# Substitutions in a minibinder against a DUF5640 domain

The binder covers a surface of strands and adjoining loops, where aromatic and aliphatic side chains lie beside a cluster of glutamates. This surface belongs to a DUF5640 domain-containing protein from an unclassified Candidatus Epulonipiscium, and the binder is a helical miniprotein of 79 residues. All structures and effects described here come from modelling, so they are plausible predictions that no experiment has checked.

Target sequence: MHKILLAATIIIISFYLINSHNTPDIVGTWYSEETGEKIIFNENGSVELENVNYIPKYEIITPTKMIYTINNQVFEMNFRIEDNQLYWGISEPEIFSKKKGE

Starting design: MKLRLSDVTLEEIRELAAEFREERKQGIRGPTKLAGKAWALYNGIEYDEDKWEEYAEKAGDWQAVDAMFQILEEKLAAQ

A model of the two together, with the target as the first chain:
């Protein structure tokens, strides 16, 4: 029996669940301030994009970092939410707002 | 035209990334040569302009392309 592996798995799952509860509310619809493009982060870990035929996934790993998976490519993305704006990207994050054009 | 990451400077990658951001601002969507360059260079593949569409289709969405350019910038800046 792999009690140590089970315990480690529970700890990993618990850490993920706790971080999801303590993570800034990224779930919802955001619009790029630069381009107006819509991106939706769903609570189930999927991401909805305009005009594409695939559904990316995201997984919060810290309060400021996520794993973003798209088209079999995996990126460690930084994010933070300040003043109803989402900053999301790598070194030069893109700024998103809750309202289109605002 | 052919391009390998070993032939590209940090400034050149920054110029490509800025040009890609400009395409997005102008409303250009779908596969582009810049997306193809990002994908090829990010994956260590020589960019062959005659195959640009194949590379661009593999790159995915524009957020993925922006991430690829930023990672390339970080990689070259650390050298």
């Amino acid at each position: 029996m792999h009690k140590i592996l089970l315990a480690a798995t529970i700890i990993i799952i618990s850490f993920y669940l706790i971080n999801s509860h303590n993570t800034p509310d990224i779930v919802g619809t955001w619009y790029s301030e630069e381009t107006g493009e819509k991106i939706i982060f769903n609570e189930n870990g999927s991401v909805e994009l305009e005009n594409v035929n695939y559904i990316p996934k995201y997984e919060i790993i810290t309060p400021t970092k996520m794993i973003y998976t798209i088209n079999n490519q995996v990126f460690e993305m930084n994010f933070r939410i300040e003043d109803n704006q989402l900053y999301w990207g790598i070194s030069e994050p893109e700024i998103f707002s809750k309202k289109k054009g605002e | 035209m052919k391009l390998r990451l070993s032939d590209v400077t940090l400034e050149e990658i920054r110029e490509l990334a800025a040009e890609f951001r400009e395409e997005r601002k102008q409303g250009i969507r779908g596969p582009t040569k810049l997306a193809g360059k990002a994908w090829a260079l990010y994956n260590g593949i020589e960019y062959d302009e005659d195959k640009w569409e194949e590379y661009a289709e593999k790159a995915g969405d524009w957020q993925a392309v922006d991430a690829m350019f930023q990672i390339l910038e970080e990689k070259l800046a650390a050298q």

Each mutant is built on the working design, the best sequence up to that point, and is compared with it.

## Helix 4 and the loop leading into it

The first mutant, Q70R, replaces a helix 4 glutamine that hydrogen bonds to the backbone of target I90, S91 and E92 and rests against I90 and E92. Computed binding goes down, and the model cannot place the binder reliably. Arginine may be too long to make the same backbone bonds, despite the favorable charge of target E92.

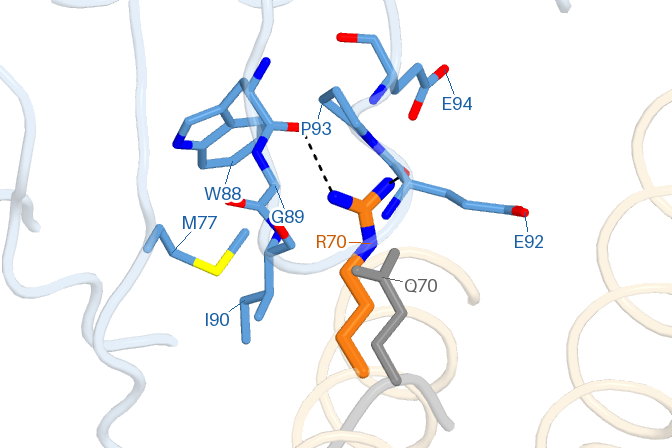
Q70R near target I90, E92 and E94, with the old side chain in gray, the new one in orange and target residues in blue. Each close-up shows one of several predicted models, with close polar atoms joined by dashes; the description keeps to bonds found in a majority of the models.

D61L alters a loop aspartate that lies against target L49, Y54 and I70, hydrogen bonds to target Y68 and makes a backbone bond to Y54. Computed binding goes down, with no dependable model of the complex. Leucine might seem suited to these hydrophobic neighbors, but its side chain cannot bond to Y68, which probably matters more.

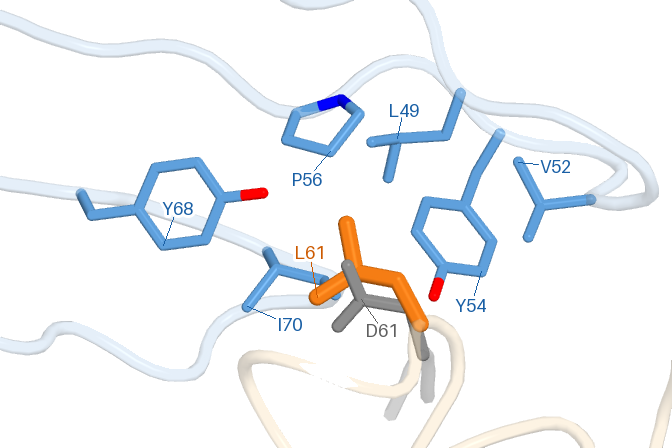
D61L among target L49, V52, Y54, Y68 and I70.

I71E puts a carboxylate in place of a helix 4 isoleucine that sits on target F75 and I90. Computed binding goes down sharply, and the binding mode becomes uncertain. Burying a charge against two nonpolar side chains is likely to be costly.

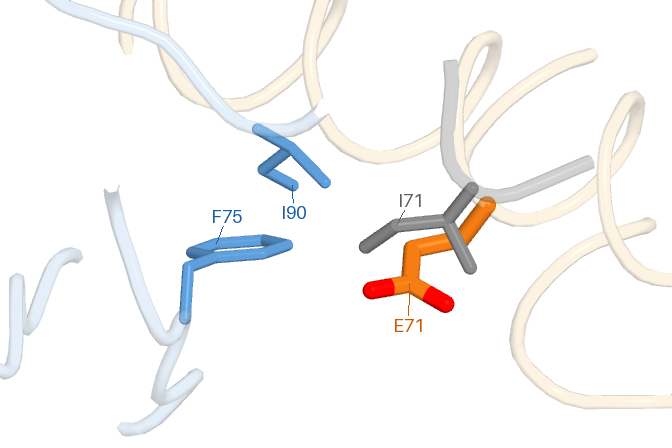
I71E beside target F75 and I90.

## The glutamate cluster and the surface around target I90

The next mutant combines R24F and G60I. In helix 1, R24 touches target T35 and forms salt bridges with target E37 and E94, while the loop residue G60 only grazes target Y54 and N71. Computed binding goes down and no reliable placement emerges. Lost charge pairing or a crowded loop could each be responsible.

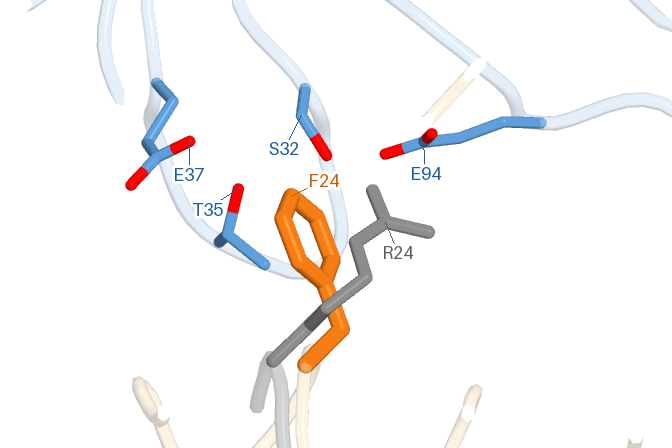
R24F with target S32, T35, E37 and E94.

I71Y returns to the isoleucine on target F75 and I90, this time with an aromatic ring. Computed binding goes down by a wide margin, and the complex is again poorly defined. Together with I71E, this suggests that the site prefers a compact, wholly nonpolar side chain.

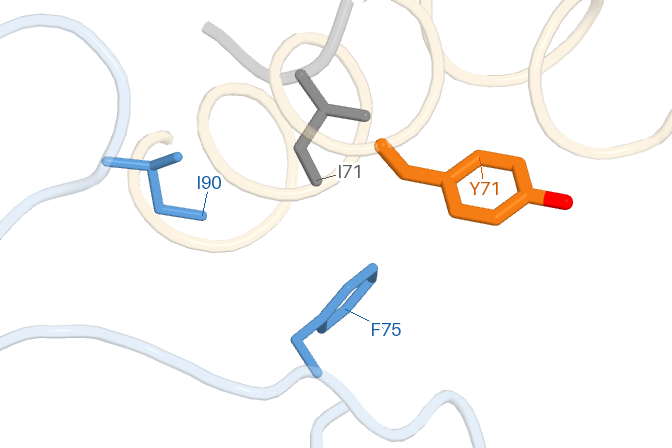
I71Y beside target F75 and I90.

R24K exchanges the arginine that touches target T35 and pairs with E37 and E94 for a lysine. Computed binding goes up, and this mutant becomes the working design. K24 keeps T35 and the bridge to E94 but releases E37. Binder Q63 now hydrogen bonds to E37, and binder W62 reaches T35. The benefit may come from these neighbors settling around a slimmer cation.

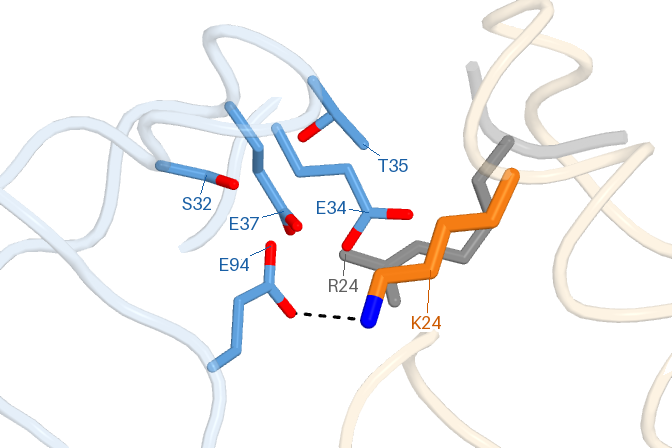
R24K with target E34, T35, E37 and E94.

Q70E adds a negative charge, with little change in shape, to the glutamine that contacts target I90 and E92 and bonds to S91 and the backbone of S91 and E92. Computed binding goes down. E70 still touches I90 and bonds to S91, but the backbone bonds are gone, perhaps because the carboxylate shifts away from target E92.

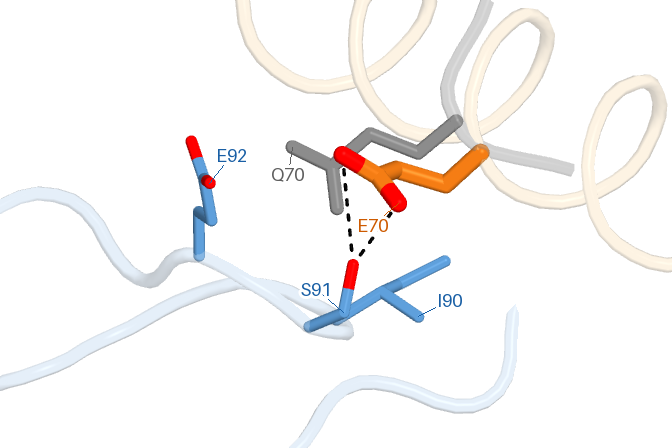
Q70E at target I90, S91 and E92.

## The center of the interface and the binder loops

G60F adds a large ring at the loop glycine, which makes only glancing contact with target Y54, I70 and N71. Computed binding goes down steeply. The ring finds target V52, but binder K58 and A59 lose their backbone hydrogen bonds to target Q73. A bulky residue here probably displaces the adjacent backbone, which could also apply to the earlier G60I.

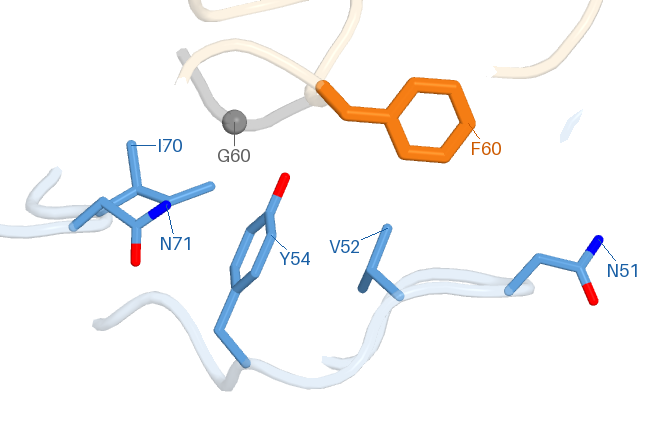
G60F near target V52, Y54, I70 and N71.

Q63K changes a helix 4 glutamine that hydrogen bonds to target E37 and E94 and lies on target W88 and F96. Computed binding goes up, so K63 joins K24 in the working design. The lysine runs along target Y68, M77 and W88 and bonds to the W88 backbone. Elsewhere, binder E57 gains a backbone bond to target Y54, binder D61 meets target V52, and binder W62 trades target T35 for I39. Lysine plausibly fits because its hydrocarbon stem covers nonpolar surface while its amine finds a polar partner on an acidic face.

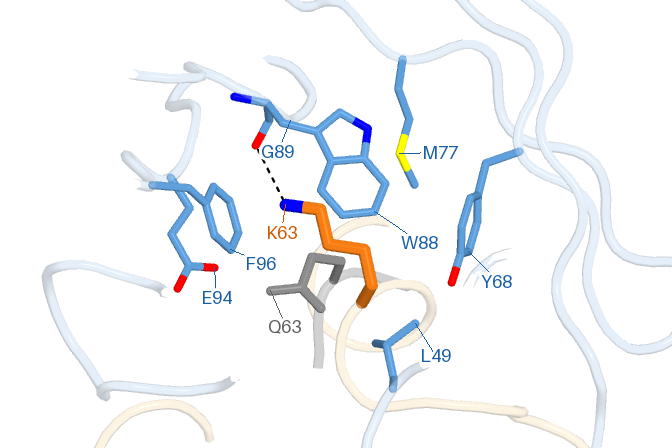
Q63K among target Y68, M77, W88, E94 and F96.

R29S shortens a loop arginine that forms a salt bridge with target E37 and touches target N51. Computed binding goes down markedly. Serine makes no lasting contact, binder W62 leaves target I39 and L49, and binder W39 loses its bond to target Q73. New salt bridges from binder R21 to target E92 and from binder K63 to target E94 do not compensate. R29 appears to steady the interface beyond its own charge pair.

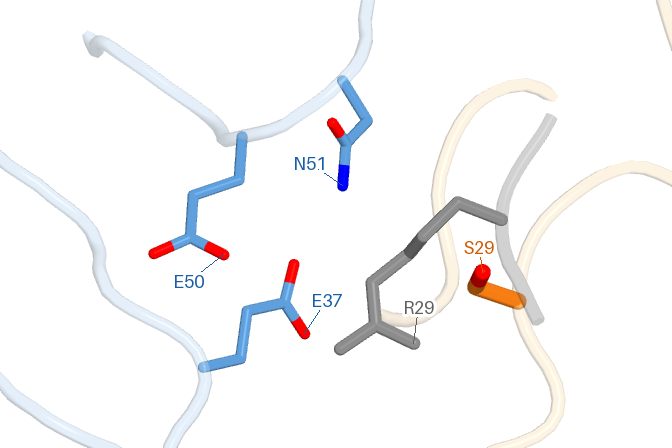
R29S near target E37, E50 and N51.

## The rim around target Q73, F75 and I90

Q70E is now tested alongside K63, where the glutamine again touches target I90 and E92 and bonds to the backbone of S91 and E92. Computed binding is essentially unchanged, and Q70 stays. This time E70 keeps both backbone bonds and the I90 contact, although binder I71 comes off target I90 and binder E74 off target S91. The two Q70E results suggest that glutamate is tolerated when those backbone bonds survive.

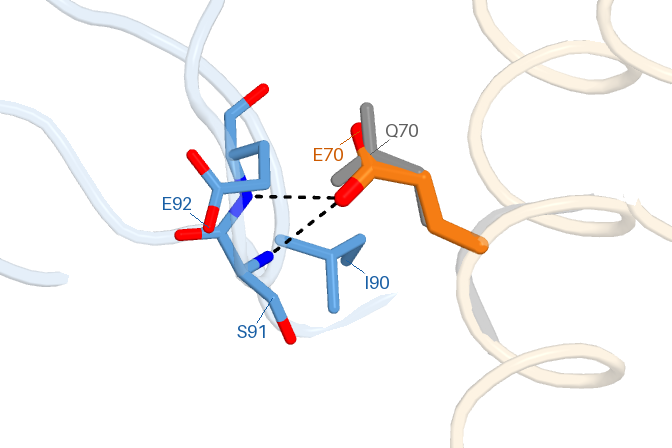
Q70E with target I90, S91 and E92.

A59E replaces a helix 3 alanine whose contact is a backbone hydrogen bond to target Q73. Computed binding goes down. That bond persists, so the contacts do not explain the result, though extra negative charge may be unwelcome near an acidic target.

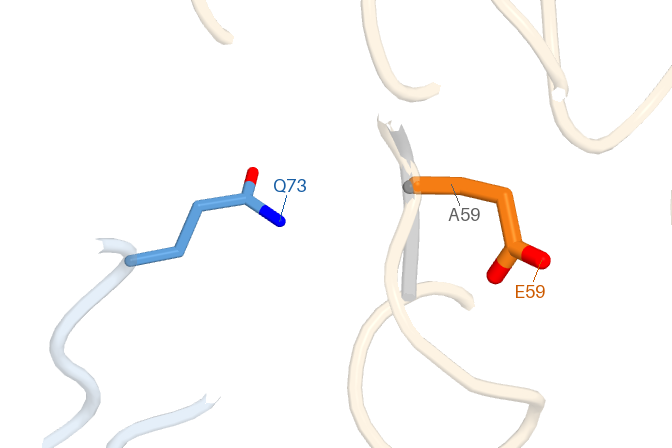
A59E beside target Q73.

A67Y enlarges a helix 4 alanine that fits against target F75 and I90. Computed binding goes down substantially, leaving no trustworthy arrangement of the two chains. The helix probably lies too close to the target here to admit a ring.

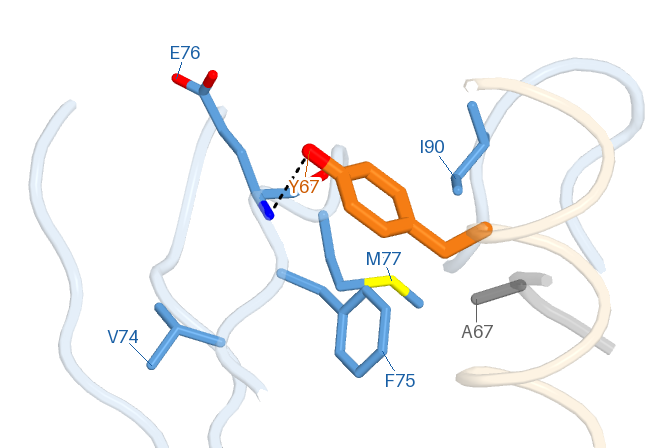
A67Y near target F75, M77 and I90.

## The glutamate cluster and the end of helix 3

K24R and K58A are made together. K24 pairs with target E94, and K58 uses its backbone to bond to target N71 and Q73. Computed binding goes up, and both substitutions are carried forward. R24 touches target T35 and E37 and bridges to both E37 and E94, while A58 keeps both backbone bonds. Binder R21 gains contact with target E34, and binder R29 and K63 gain salt bridges to target E50 and E94, respectively, although binder W62 leaves E94. The richer charge network may help, but neither substitution can be credited alone. Since R24K was favorable earlier, arginine is not necessarily the better cation.

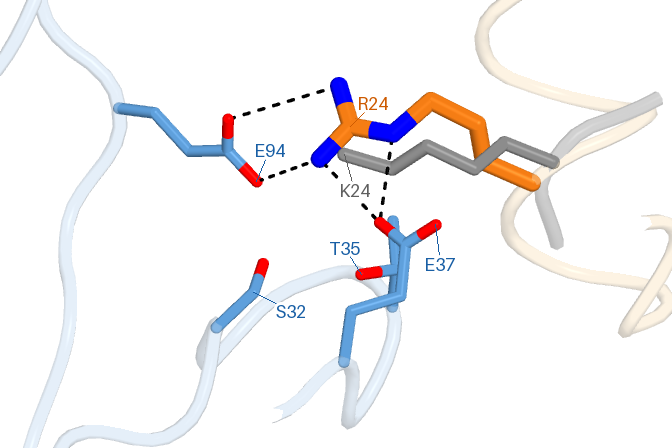
K24R with target S32, T35, E37 and E94.

Another double mutant carries R24E and E57P. The first reverses the charge of the arginine that touches target T35 and bridges E37 and E94, and the second changes a helix 3 residue that just brushes target N53 and Y54. Computed binding goes down heavily. E24 sits near the like charge of target E37, while P57 rests on Y54. Binder R21 loses target E34, binder R29 loses target E50, and binder N43 replaces W39 in bonding to target Q73. Repulsion is a likely cause, but proline may also disturb the helix.

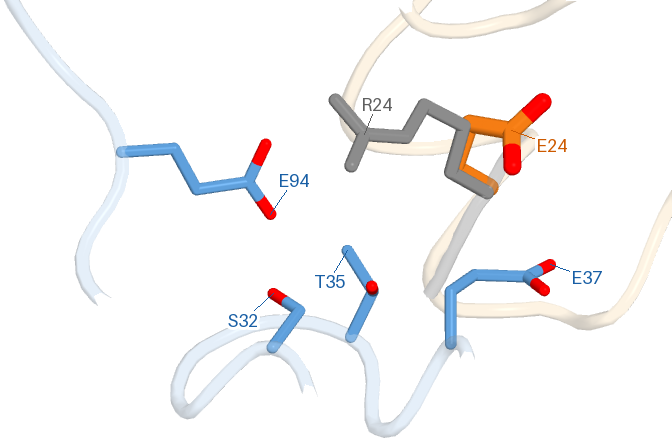
R24E near target T35, E37 and E94.

K63R keeps the charge of the lysine that lies on target M77 and W88, bonds to the W88 backbone and pairs with target E94. Computed binding goes down strongly, and the binder shifts on the target. R63 bridges target E37 and E94 and still touches W88, but loses M77 and the backbone bond. Binder R21 moves from target E34 to S91, and binder R24 leaves target T35. The broader guanidinium group seems to fit the lysine's site poorly, turning toward the glutamates instead.

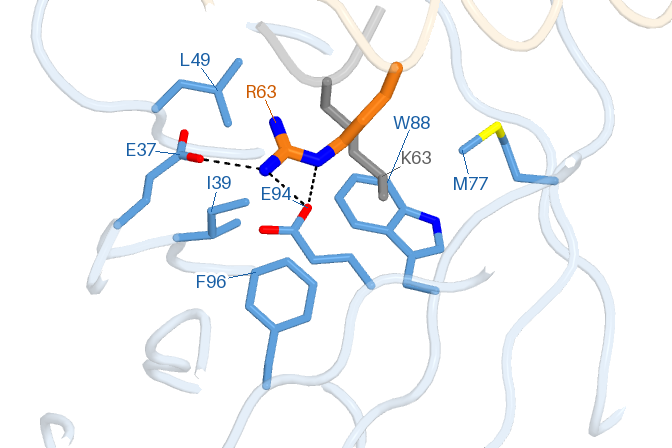
K63R among target E37, M77, W88 and E94.

## What the target favors

The best design overall carries K58A and Q63K, with position 24 back at its original arginine. Its computed binding is far above that of the start, and its interface is modelled with confidence.

Final design: MKLRLSDVTLEEIRELAAEFREERKQGIRGPTKLAGKAWALYNGIEYDEDKWEEYAEAAGDWKAVDAMFQILEEKLAAQ

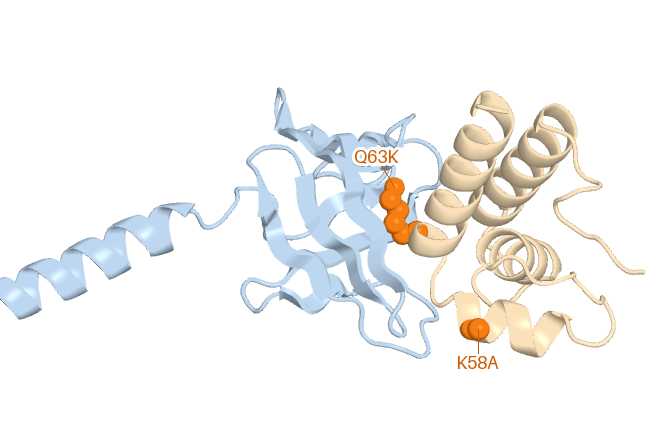
The final complex, with the target in pale blue, the binder in pale orange and the side chains that differ from the start as orange spheres.

The predictions favor cations facing the target's glutamates: arginine or lysine at binder position 24, arginine at 29, and R21 and K25 beside target E34. At 63 they favor lysine specifically, lying along target M77 and W88, next to the binder's W62 on target I39, L49 and F96.

Against target F75 and I90, they favor a small residue at binder position 67 and a compact hydrophobic one at 71. The polar anchors are binder D61, bonded to target Y68, binder Q70, bonded to the backbone of target I90 to E92, and the backbone of binder positions 58 and 59 at target N71 and Q73. Alanine serves at both of those positions, with glycine at 60.

The models argue against aromatic rings at binder positions 60, 67 and 71, glutamate at 59 or 71 and probably at 24, leucine at 61 and serine at 29. Arginine at 63 or 70 is also disfavored, so even on this acidic surface a positive charge is predicted to help only where its side chain fits.